# Shaping a minibinder for a polyisoprenoid-binding protein

The target was a polyisoprenoid-binding protein from Alphaproteobacteria.

Target sequence: MTFSRINRVLSATTLGAFLLLSACSQAPEATAQAEKVTEKTAAATTYEPIGIPSGTYVMDKEHGYVTFSYSHFGLSNPQLRFRDIDASVQLDAENLENSKVTALIKSASIDSGVDRFDDHLNSDGWFDTAKFPEITFESTGFTRESQTTGKMTGDLTIMGTTKPITFDVTLLKAFDHPMKKSPYMGLEGRGTLLRSDFGLGKYAPNVTDEVSILISGEFGKSE

Starting binder: MSPSDRYIAATFAAMNDAVKENTRRILRRLKAAPSDEAIDDLYDFVMMVFGPADELEEAFERIRRMRRRRGSGSRAEAVDLIDTLLSLLDAA

Here is the predicted structure of the unmutated complex.
């Protein structure tokens, strides 16, 4: 295989990154929820209501974050983000496992903090954002693991390739927002993917194939 | 040794053996089939493997000139740069 095969590999996109830190920084609330779950090993687990109604919750664009990180030779762990995200949760507060999450990311909104690098990432050798302007996620299931945690599965589409992914999701807070006067929830999601799963493993392991993803956002009830 | 060469050499010295061998394999493939597309791939390699860096601006500009000009002269210059990279890698 020669130069043309390398070109096909190079049209793949992703920033190989490794940050496999399980989010042990999940908080005192997660600890309290673990204690409740432990007490119920012999009987069906019953969770408290989350304190907000069923409905459509939309990510506040001023407080929504999708970041990813990889390892650059083990020397650093670059952290990049997408700036333009539309995400929503169709919440079933009585049966959280029926809830649905969708997200749409404008791929050209990638932001490394370095303009030249962003320009390169937009090119047809990487994200090819002129051809693939959108990255999408559609949840396929949610399994609750504690009062505030669970695993969300869904279909992630990058550059026209769709693959399943699992996020560890944490409910950080749910309340009636005193300033917005509407129900709100704070959500965090952590996951990993391999760039090669999307045909995008170019330069692995120089730039790691595994990418860590962190999602954080404030979601307000719109309907 | 130019500032770009020092930066590249230091980066290669930080690579473990598996990463060095993969890097060598990539560079040899680019050298073996010189083409106008190889010049594009050389830019991509330098950008992604070394990252954006002020120390590499002369190298990036050199490759950008090769990309604008194209042709056998630029392909030969790309091979010369690849040979320099291989030499720095072998010395690291």
């Amino acid at each position: 295989m020669t130069f043309s095969r390398i070109n096909r590999v190079l049209s793949a996109t992703t920033l190989g990154a490794f940050l496999l830190l399980s989010a042990c920084s999940q908080a005192p609330e997660a600890t309290a929820q673990a204690e409740k779950v432990t007490e119920k090993t012999a009987a069906a687990t019953t969770y408290e209501p989350i304190g907000i109604p069923s409905g459509t919750y939309v990510m506040d664009k001023e407080h929504g974050y999708v970041t990813f990180s990889y390892s650059h030779f083990g020397l650093s762990n670059p952290q990049l983000r997408f700036r333009d995200i539309d995400a929503s949760v169709q919440l079933d507060a009585e049966n959280l496992e029926n809830s649905k999450v969708t997200a749409l990311i404008k791929s050209a909104s990638i932001d490394s903090g370095v303009d030249r690098f962003d320009d390169h990432l937009n090119s047809d050798g990487w994200f090819d954002t002129a051809k693939f302007p959108e990255i999408t996620f559609e949840s396929t299931g949610f399994t609750r693991e504690s009062q505030t945690t669970g695993k969300m599965t869904g279909d992630l589409t990058i550059m026209g390739t769709t693959k399943p992914i699992t996020f560890d999701v944490t409910l950080l807070k749910a309340f009636d927002h005193p300033m917005k006067k509407s129900p709100y929830m704070g959500l965090e999601g952590r996951g990993t993917l391999l760039r090669s799963d999307f045909g995008l493993g170019k330069y692995a392991p120089n730039v790691t194939d595994e990418v860590s993803i962190l999602i954080s956002g404030e979601f307000g009830k719109s309907e | 040794m130019s500032p770009s060469d020092r930066y590249i050499a230091a980066t290669f010295a930080a690579m473990n053996d598996a990463v060095k061998e993969n890097t060598r394999r990539i560079l040899r493939r680019l050298k073996a089939a010189p083409s106008d597309e190889a010049i594009d791939d050389l830019y991509d390699f330098v950008m992604m493997v070394f990252g954006p860096a002020d120390e590499l601006e002369e190298a990036f500009e050199r490759i950008r000139r090769m990309r604008r000009r194209r042709g056998s002269g630029s392909r030969a210059e790309a091979v010369d740069l690849i040979d320099t990279l291989l030499s720095l890698l072998d010395a690291a």

All structures and effects described here came from computer modelling and scoring of the interface, and none from experiment.

## Helix 3 of the binder

The first step, binder tyrosine 43 to glutamate, was predicted to be harmful. Tyr43 had rested against the target's His120, and the mutant could not be placed on the target with confidence. A charged carboxylate was probably a poor substitute for a broad aromatic ring.

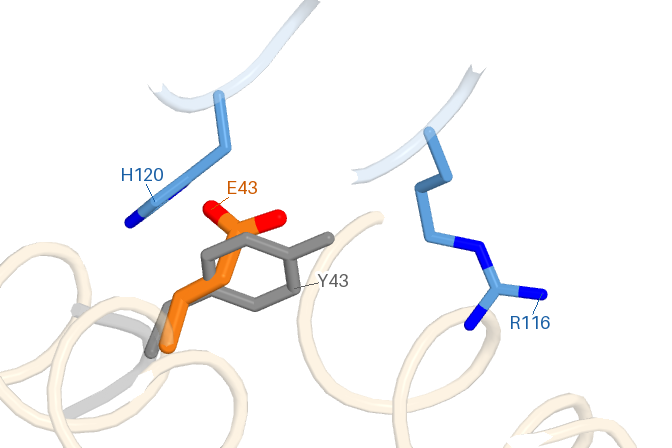
Tyrosine 43 to glutamate near target Arg116 and His120, with the old side chain gray, the new one orange and target residues blue. The close-ups each come from a single predicted structure, whose polar contacts are dashed; a bond that most other predictions lack is treated as absent in the text.

Changing glutamate 37 to alanine was predicted to be harmless. Neither side chain made lasting contact with the target, which may explain the indifference. The starting design remained the baseline.

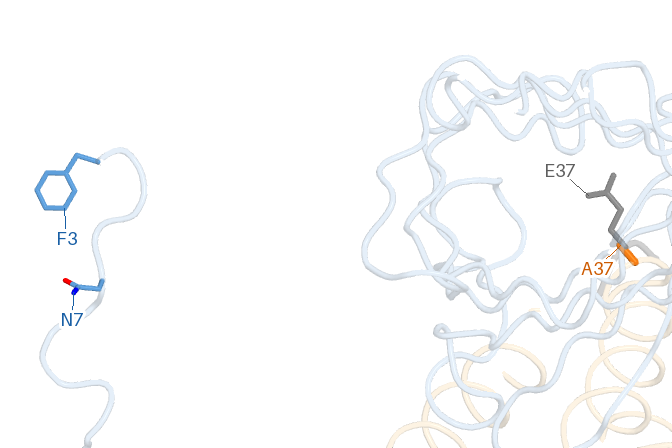
Glutamate 37 to alanine, with target Phe3 and Asn7.

## Around the target's Arg116

Phenylalanine 60 to arginine, in the binder's helix 4, was superior by the score and became the baseline. Phe60 had leaned on the target's Arg116, and the new arginine put a positive charge beside it. Like charges usually repel, so the contacts did not explain the gain.

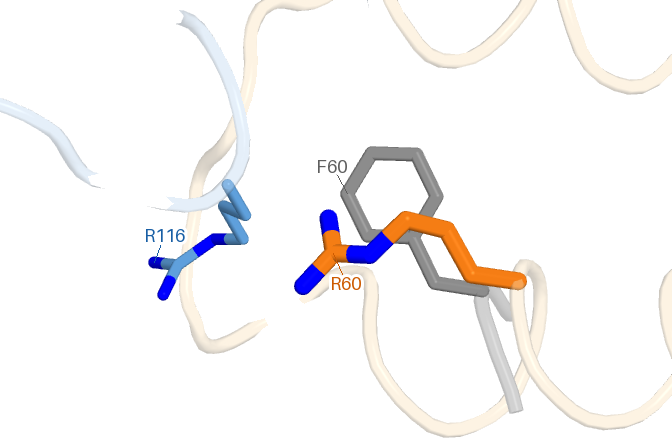
Phenylalanine 60 to arginine beside target Arg116.

Proline 52 to aspartate, in the loop after helix 3, was far inferior by the score. The proline had nestled against target Val114, Arg116 and Phe117, with a backbone hydrogen bond to Arg116. Aspartate formed a salt bridge with Arg116 but lost that hydrogen bond and the Phe117 contact, and packing shifted elsewhere. A rigid, nonpolar ring apparently suited this patch better than a complementary charge.

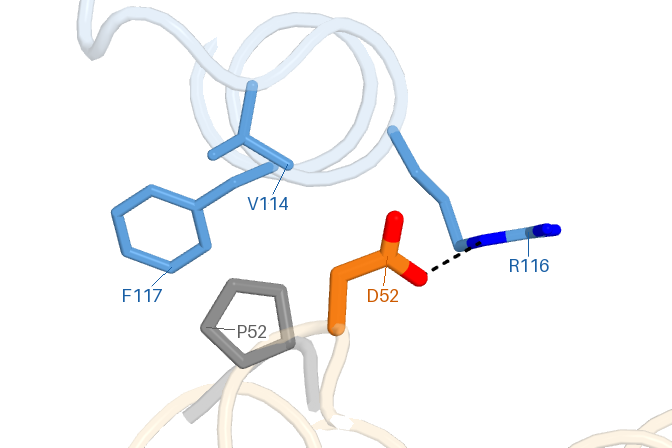
Proline 52 to aspartate among target Val114, Arg116 and Phe117.

## Helices 2 to 4 and the target's Tyr203 loop

The next step combined aspartate 41 to tyrosine, phenylalanine 45 to alanine and aspartate 54 to alanine, and was predicted to be very harmful. The aspartates had formed salt bridges with target Lys202 and Arg116, respectively, while Phe45 had lain against target Tyr203. With those side chains gone, no reliable binding arrangement emerged, and no single mutation could be blamed.

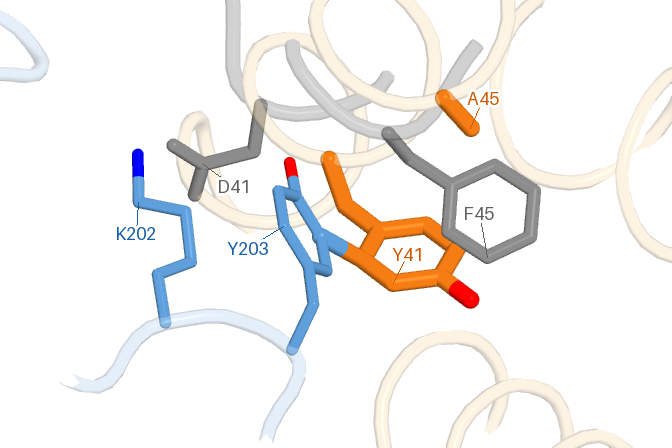
Aspartate 41 to tyrosine and phenylalanine 45 to alanine, with target Lys202 and Tyr203.

Together, valine 19 to glutamate, isoleucine 26 to threonine and arginine 60 to isoleucine were much inferior by the score. Glu19 kept valine's contact with target Asn206, adding a backbone hydrogen bond to it and packing against Pro205. However, the smaller Thr26 lost touch with target Tyr203, and Ile60 only grazed Arg116, which also lost its contacts with binder Pro52 and Asp54. Those losses may have outweighed the additions.

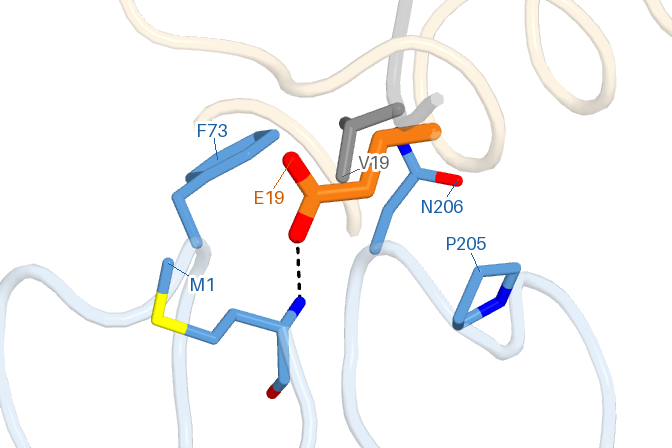
Valine 19 to glutamate near target Phe73, Pro205 and Asn206.

On its own, phenylalanine 45 to histidine was predicted to be severely harmful. Phe45 had met the target's Tyr203 through both packing and a backbone hydrogen bond, whereas the mutant's placement was uncertain. Histidine is also aromatic, but its ring may have been too polar here.

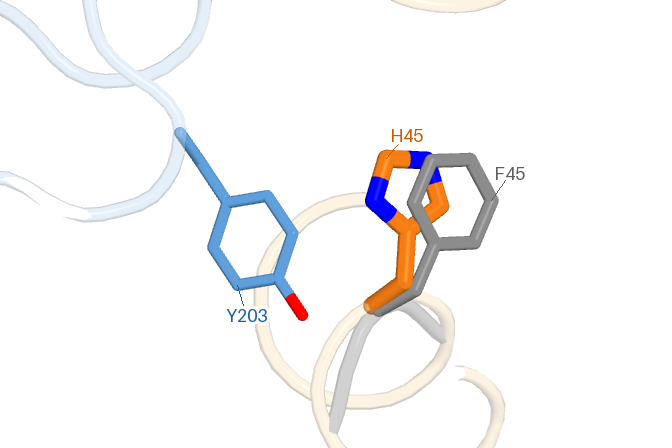
Phenylalanine 45 to histidine by target Tyr203, with the variant laid onto the earlier design's pose.

Methionine 48 to isoleucine left the score about level and was not kept. Like methionine, isoleucine sat against target Phe117, His120, Trp126 and Tyr203, although backbone hydrogen bonds to target His72 and, from binder Asn22, to target Ala204 disappeared. This largely aromatic pocket seemed to accept either hydrophobic shape.

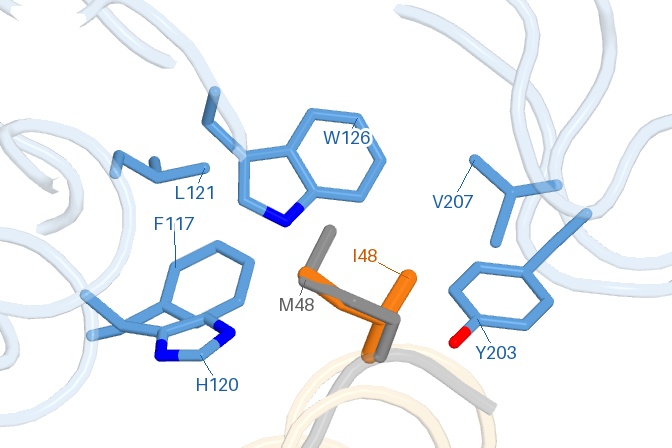
Methionine 48 to isoleucine among target Phe117, His120, Leu121, Trp126, Tyr203 and Val207.

Phenylalanine 45 to isoleucine was predicted to be harmless, and the baseline kept its phenylalanine. Isoleucine preserved the packing against target Tyr203 without the backbone hydrogen bond. Alongside the histidine result, this suggested that hydrophobic bulk mattered more than an aromatic ring.

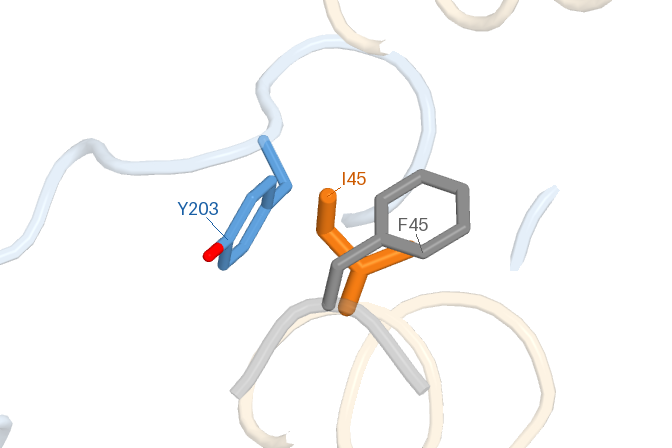
Phenylalanine 45 to isoleucine against target Tyr203.

## Near the target's Asn206 and Phe73

Threonine 23 to serine, in helix 2, was predicted to be helpful and joined the baseline. Both hydroxyl-bearing residues hydrogen-bonded to the target's Asn206, but with serine, binder Val19 also reached target Pro205. Shedding a methyl group may have let the helix settle more comfortably against this loop.

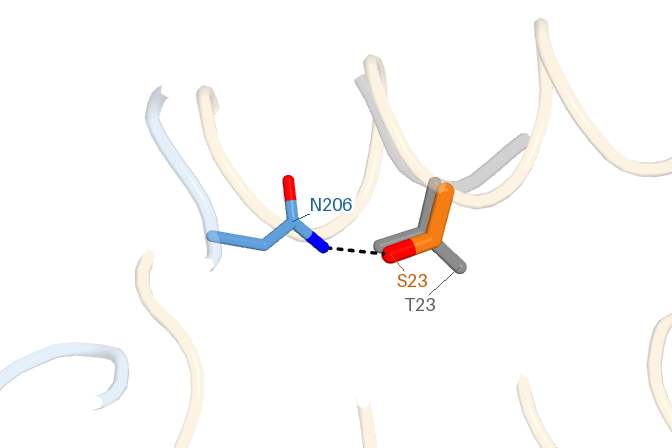
Threonine 23 to serine next to target Asn206.

A step joining threonine 11 to glutamate, valine 19 to alanine and valine 49 to methionine was inferior by the score. Thr11, in helix 1, had rested on target Phe73, whereas Glu11 merely brushed it and His72. Ala19 lost target Pro205 but gained a backbone hydrogen bond to Asn206. Met49 kept valine's contacts with target His72 and Tyr203 and extended to Phe73 and Asn206. Its longer reach perhaps failed to offset the thinner packing at the other positions.

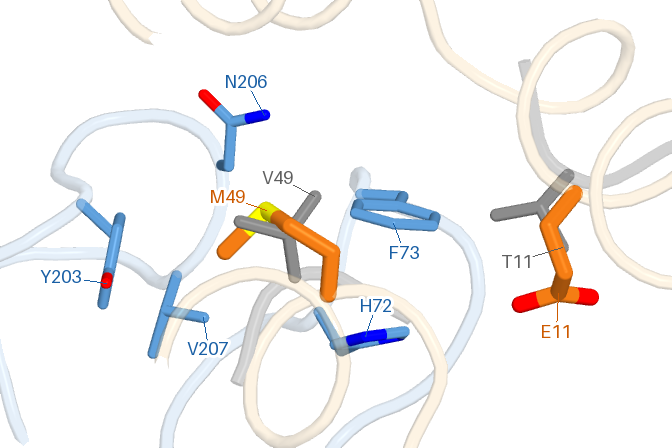
Valine 49 to methionine and threonine 11 to glutamate, with target His72, Phe73, Tyr203 and Asn206.

## The binder's middle helices and their edges

Tyrosine 43 to valine, alanine 53 to methionine and arginine 60 to histidine were jointly predicted to be highly harmful. In the baseline, Tyr43 lay on target His120, Ala53 skimmed target Arg116, and Arg60 pressed against that same arginine. The mutant gave no trustworthy model of the complex. Losing the tyrosine ring again was a plausible cause, but the other mutations could have contributed.

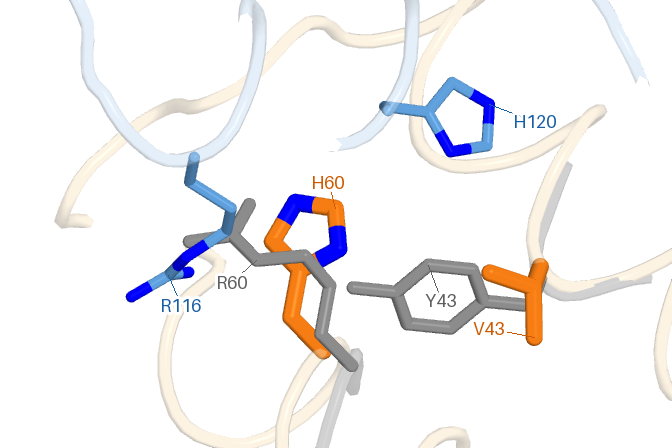
Arginine 60 to histidine and tyrosine 43 to valine, with target Arg116 and His120.

The combination of methionine 1 to serine, valine 19 to proline and aspartate 41 to glutamate was superior by the score, and all three entered the baseline. Position 1 had no stable target contact either way. Pro19 traded valine's contact with target Pro205 for one with Phe73, stayed against Asn206 and added a backbone hydrogen bond to it. Glu41 gave up the salt bridge to target Lys202 and only just reached Tyr203. Proline's compact ring offered a possible explanation, though it was not tested alone.

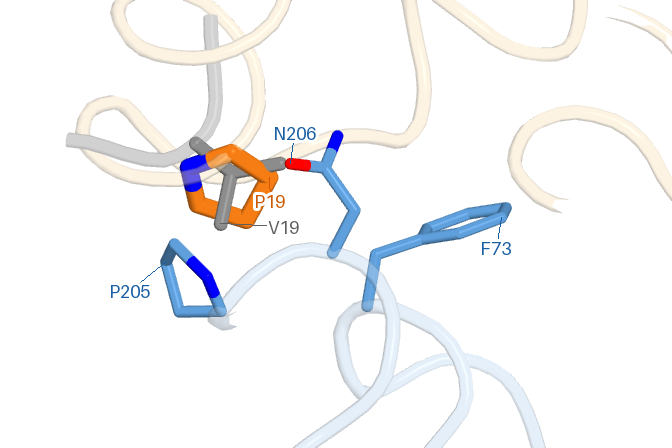
Valine 19 to proline near target Phe73, Pro205 and Asn206.

Aspartate 36 to glutamate, tyrosine 43 to glutamate and alanine 53 to threonine made a design far inferior by the score. Position 36 still had no regular partner, and position 53 still just skirted target Arg116. Glu43 lost the tyrosine's contact with target His120, and binder Met48 slipped off target Leu121. Given the first step, Glu43 was the likeliest cause.

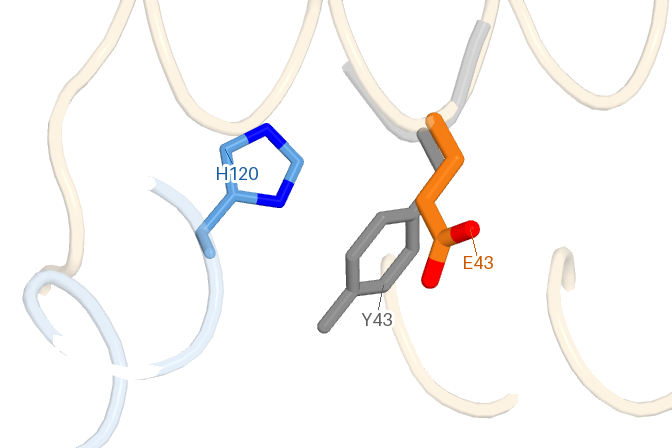
Tyrosine 43 to glutamate near target His120.

Arginine 60 to alanine was predicted to be strongly harmful, even though it removed the like charge beside target Arg116. Alanine made no sustained target contact. Binder Pro52 also lost its packing and hydrogen bond with Arg116, and binder Met47 left target Phe117. The long arginine may have helped organize this corner, since Pro52 had suffered the same losses in the Ile60 design.

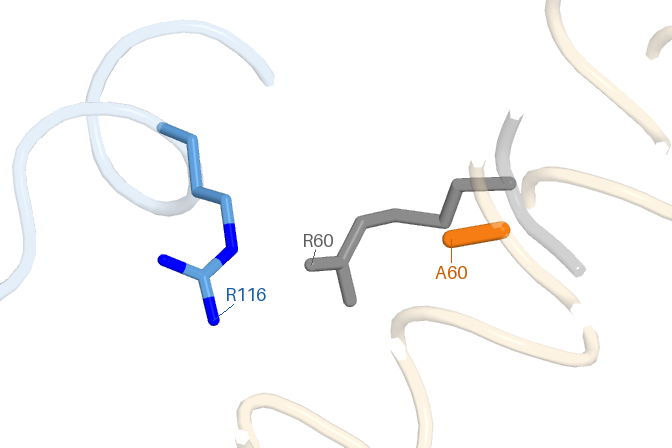
Arginine 60 to alanine near target Arg116.

## The binder's face toward Phe73

Proline 19 to tryptophan was inferior by the score, and by a wide margin. Tryptophan kept proline's contacts with target Phe73 and Asn206, spread onto Gly74 and Pro205, and hydrogen-bonded to the Pro205 backbone. Binder Val49, meanwhile, lost contact with Asn206. The bulky ring may have disturbed the surrounding fit despite touching more of the target.

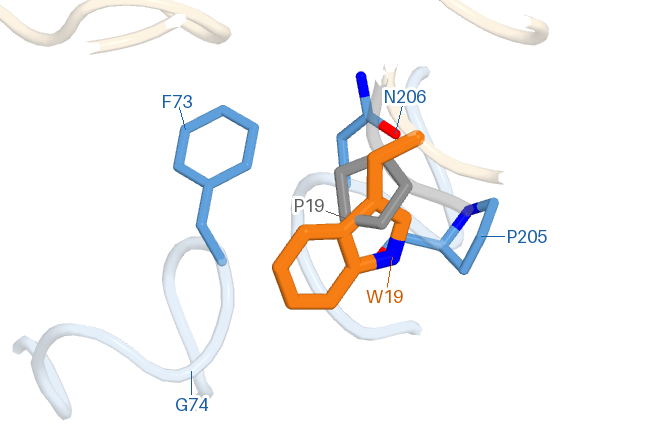
Proline 19 to tryptophan among target Phe73, Gly74, Pro205 and Asn206.

Methionine 15 to tryptophan, in the loop before helix 2, was predicted to be harmful. Both side chains lay against target Phe73, but with tryptophan present, binder Pro19 no longer did. The larger residue seemed to crowd out its neighbor.

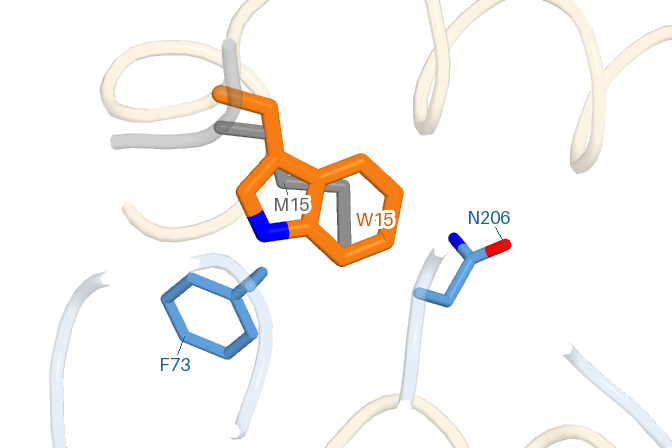
Methionine 15 to tryptophan, with target Phe73 and Asn206.

## What this target wants from a binder

The best design carried Ser1, Pro19, Ser23, Glu41 and Arg60. It was far superior to the starting binder by the score, and its interface was modelled with confidence.

Final binder: SSPSDRYIAATFAAMNDAPKENSRRILRRLKAAPSDEAIDELYDFVMMVFGPADELEEARERIRRMRRRRGSGSRAEAVDLIDTLLSLLDAA

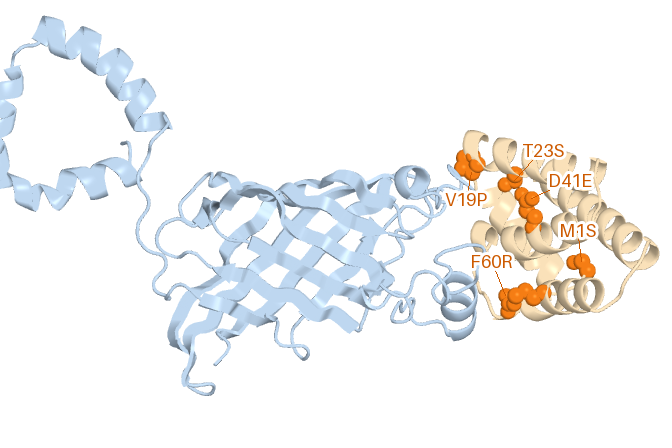
The whole final complex, with the target pale blue, the binder pale orange and side chains that differ from the start as orange spheres.

The predictions favored an interface centered on the binder's helix 3: tyrosine at 43 against target His120, phenylalanine or isoleucine at 45 against Tyr203, and methionine or isoleucine at 48 in the aromatic pocket. Binder Asp44, never mutated, hydrogen-bonded to target His120, Trp126 and Tyr203 and formed a salt bridge with Lys202.

On one flank, they favored proline at 52 and arginine at 60 beside the target's Arg116. On the other, they favored serine at 23 for target Asn206 and methionine over tryptophan at 15 for Phe73. A compact residue at 19 also appeared suitable, although proline was only ever introduced alongside other mutations.

The predictions argued against glutamate at 43, histidine at 45, aspartate at 52, alanine at 60 and tryptophan at 15 or 19. An extra salt bridge or a larger contact patch was no guarantee of stronger predicted binding when neighboring contacts were lost.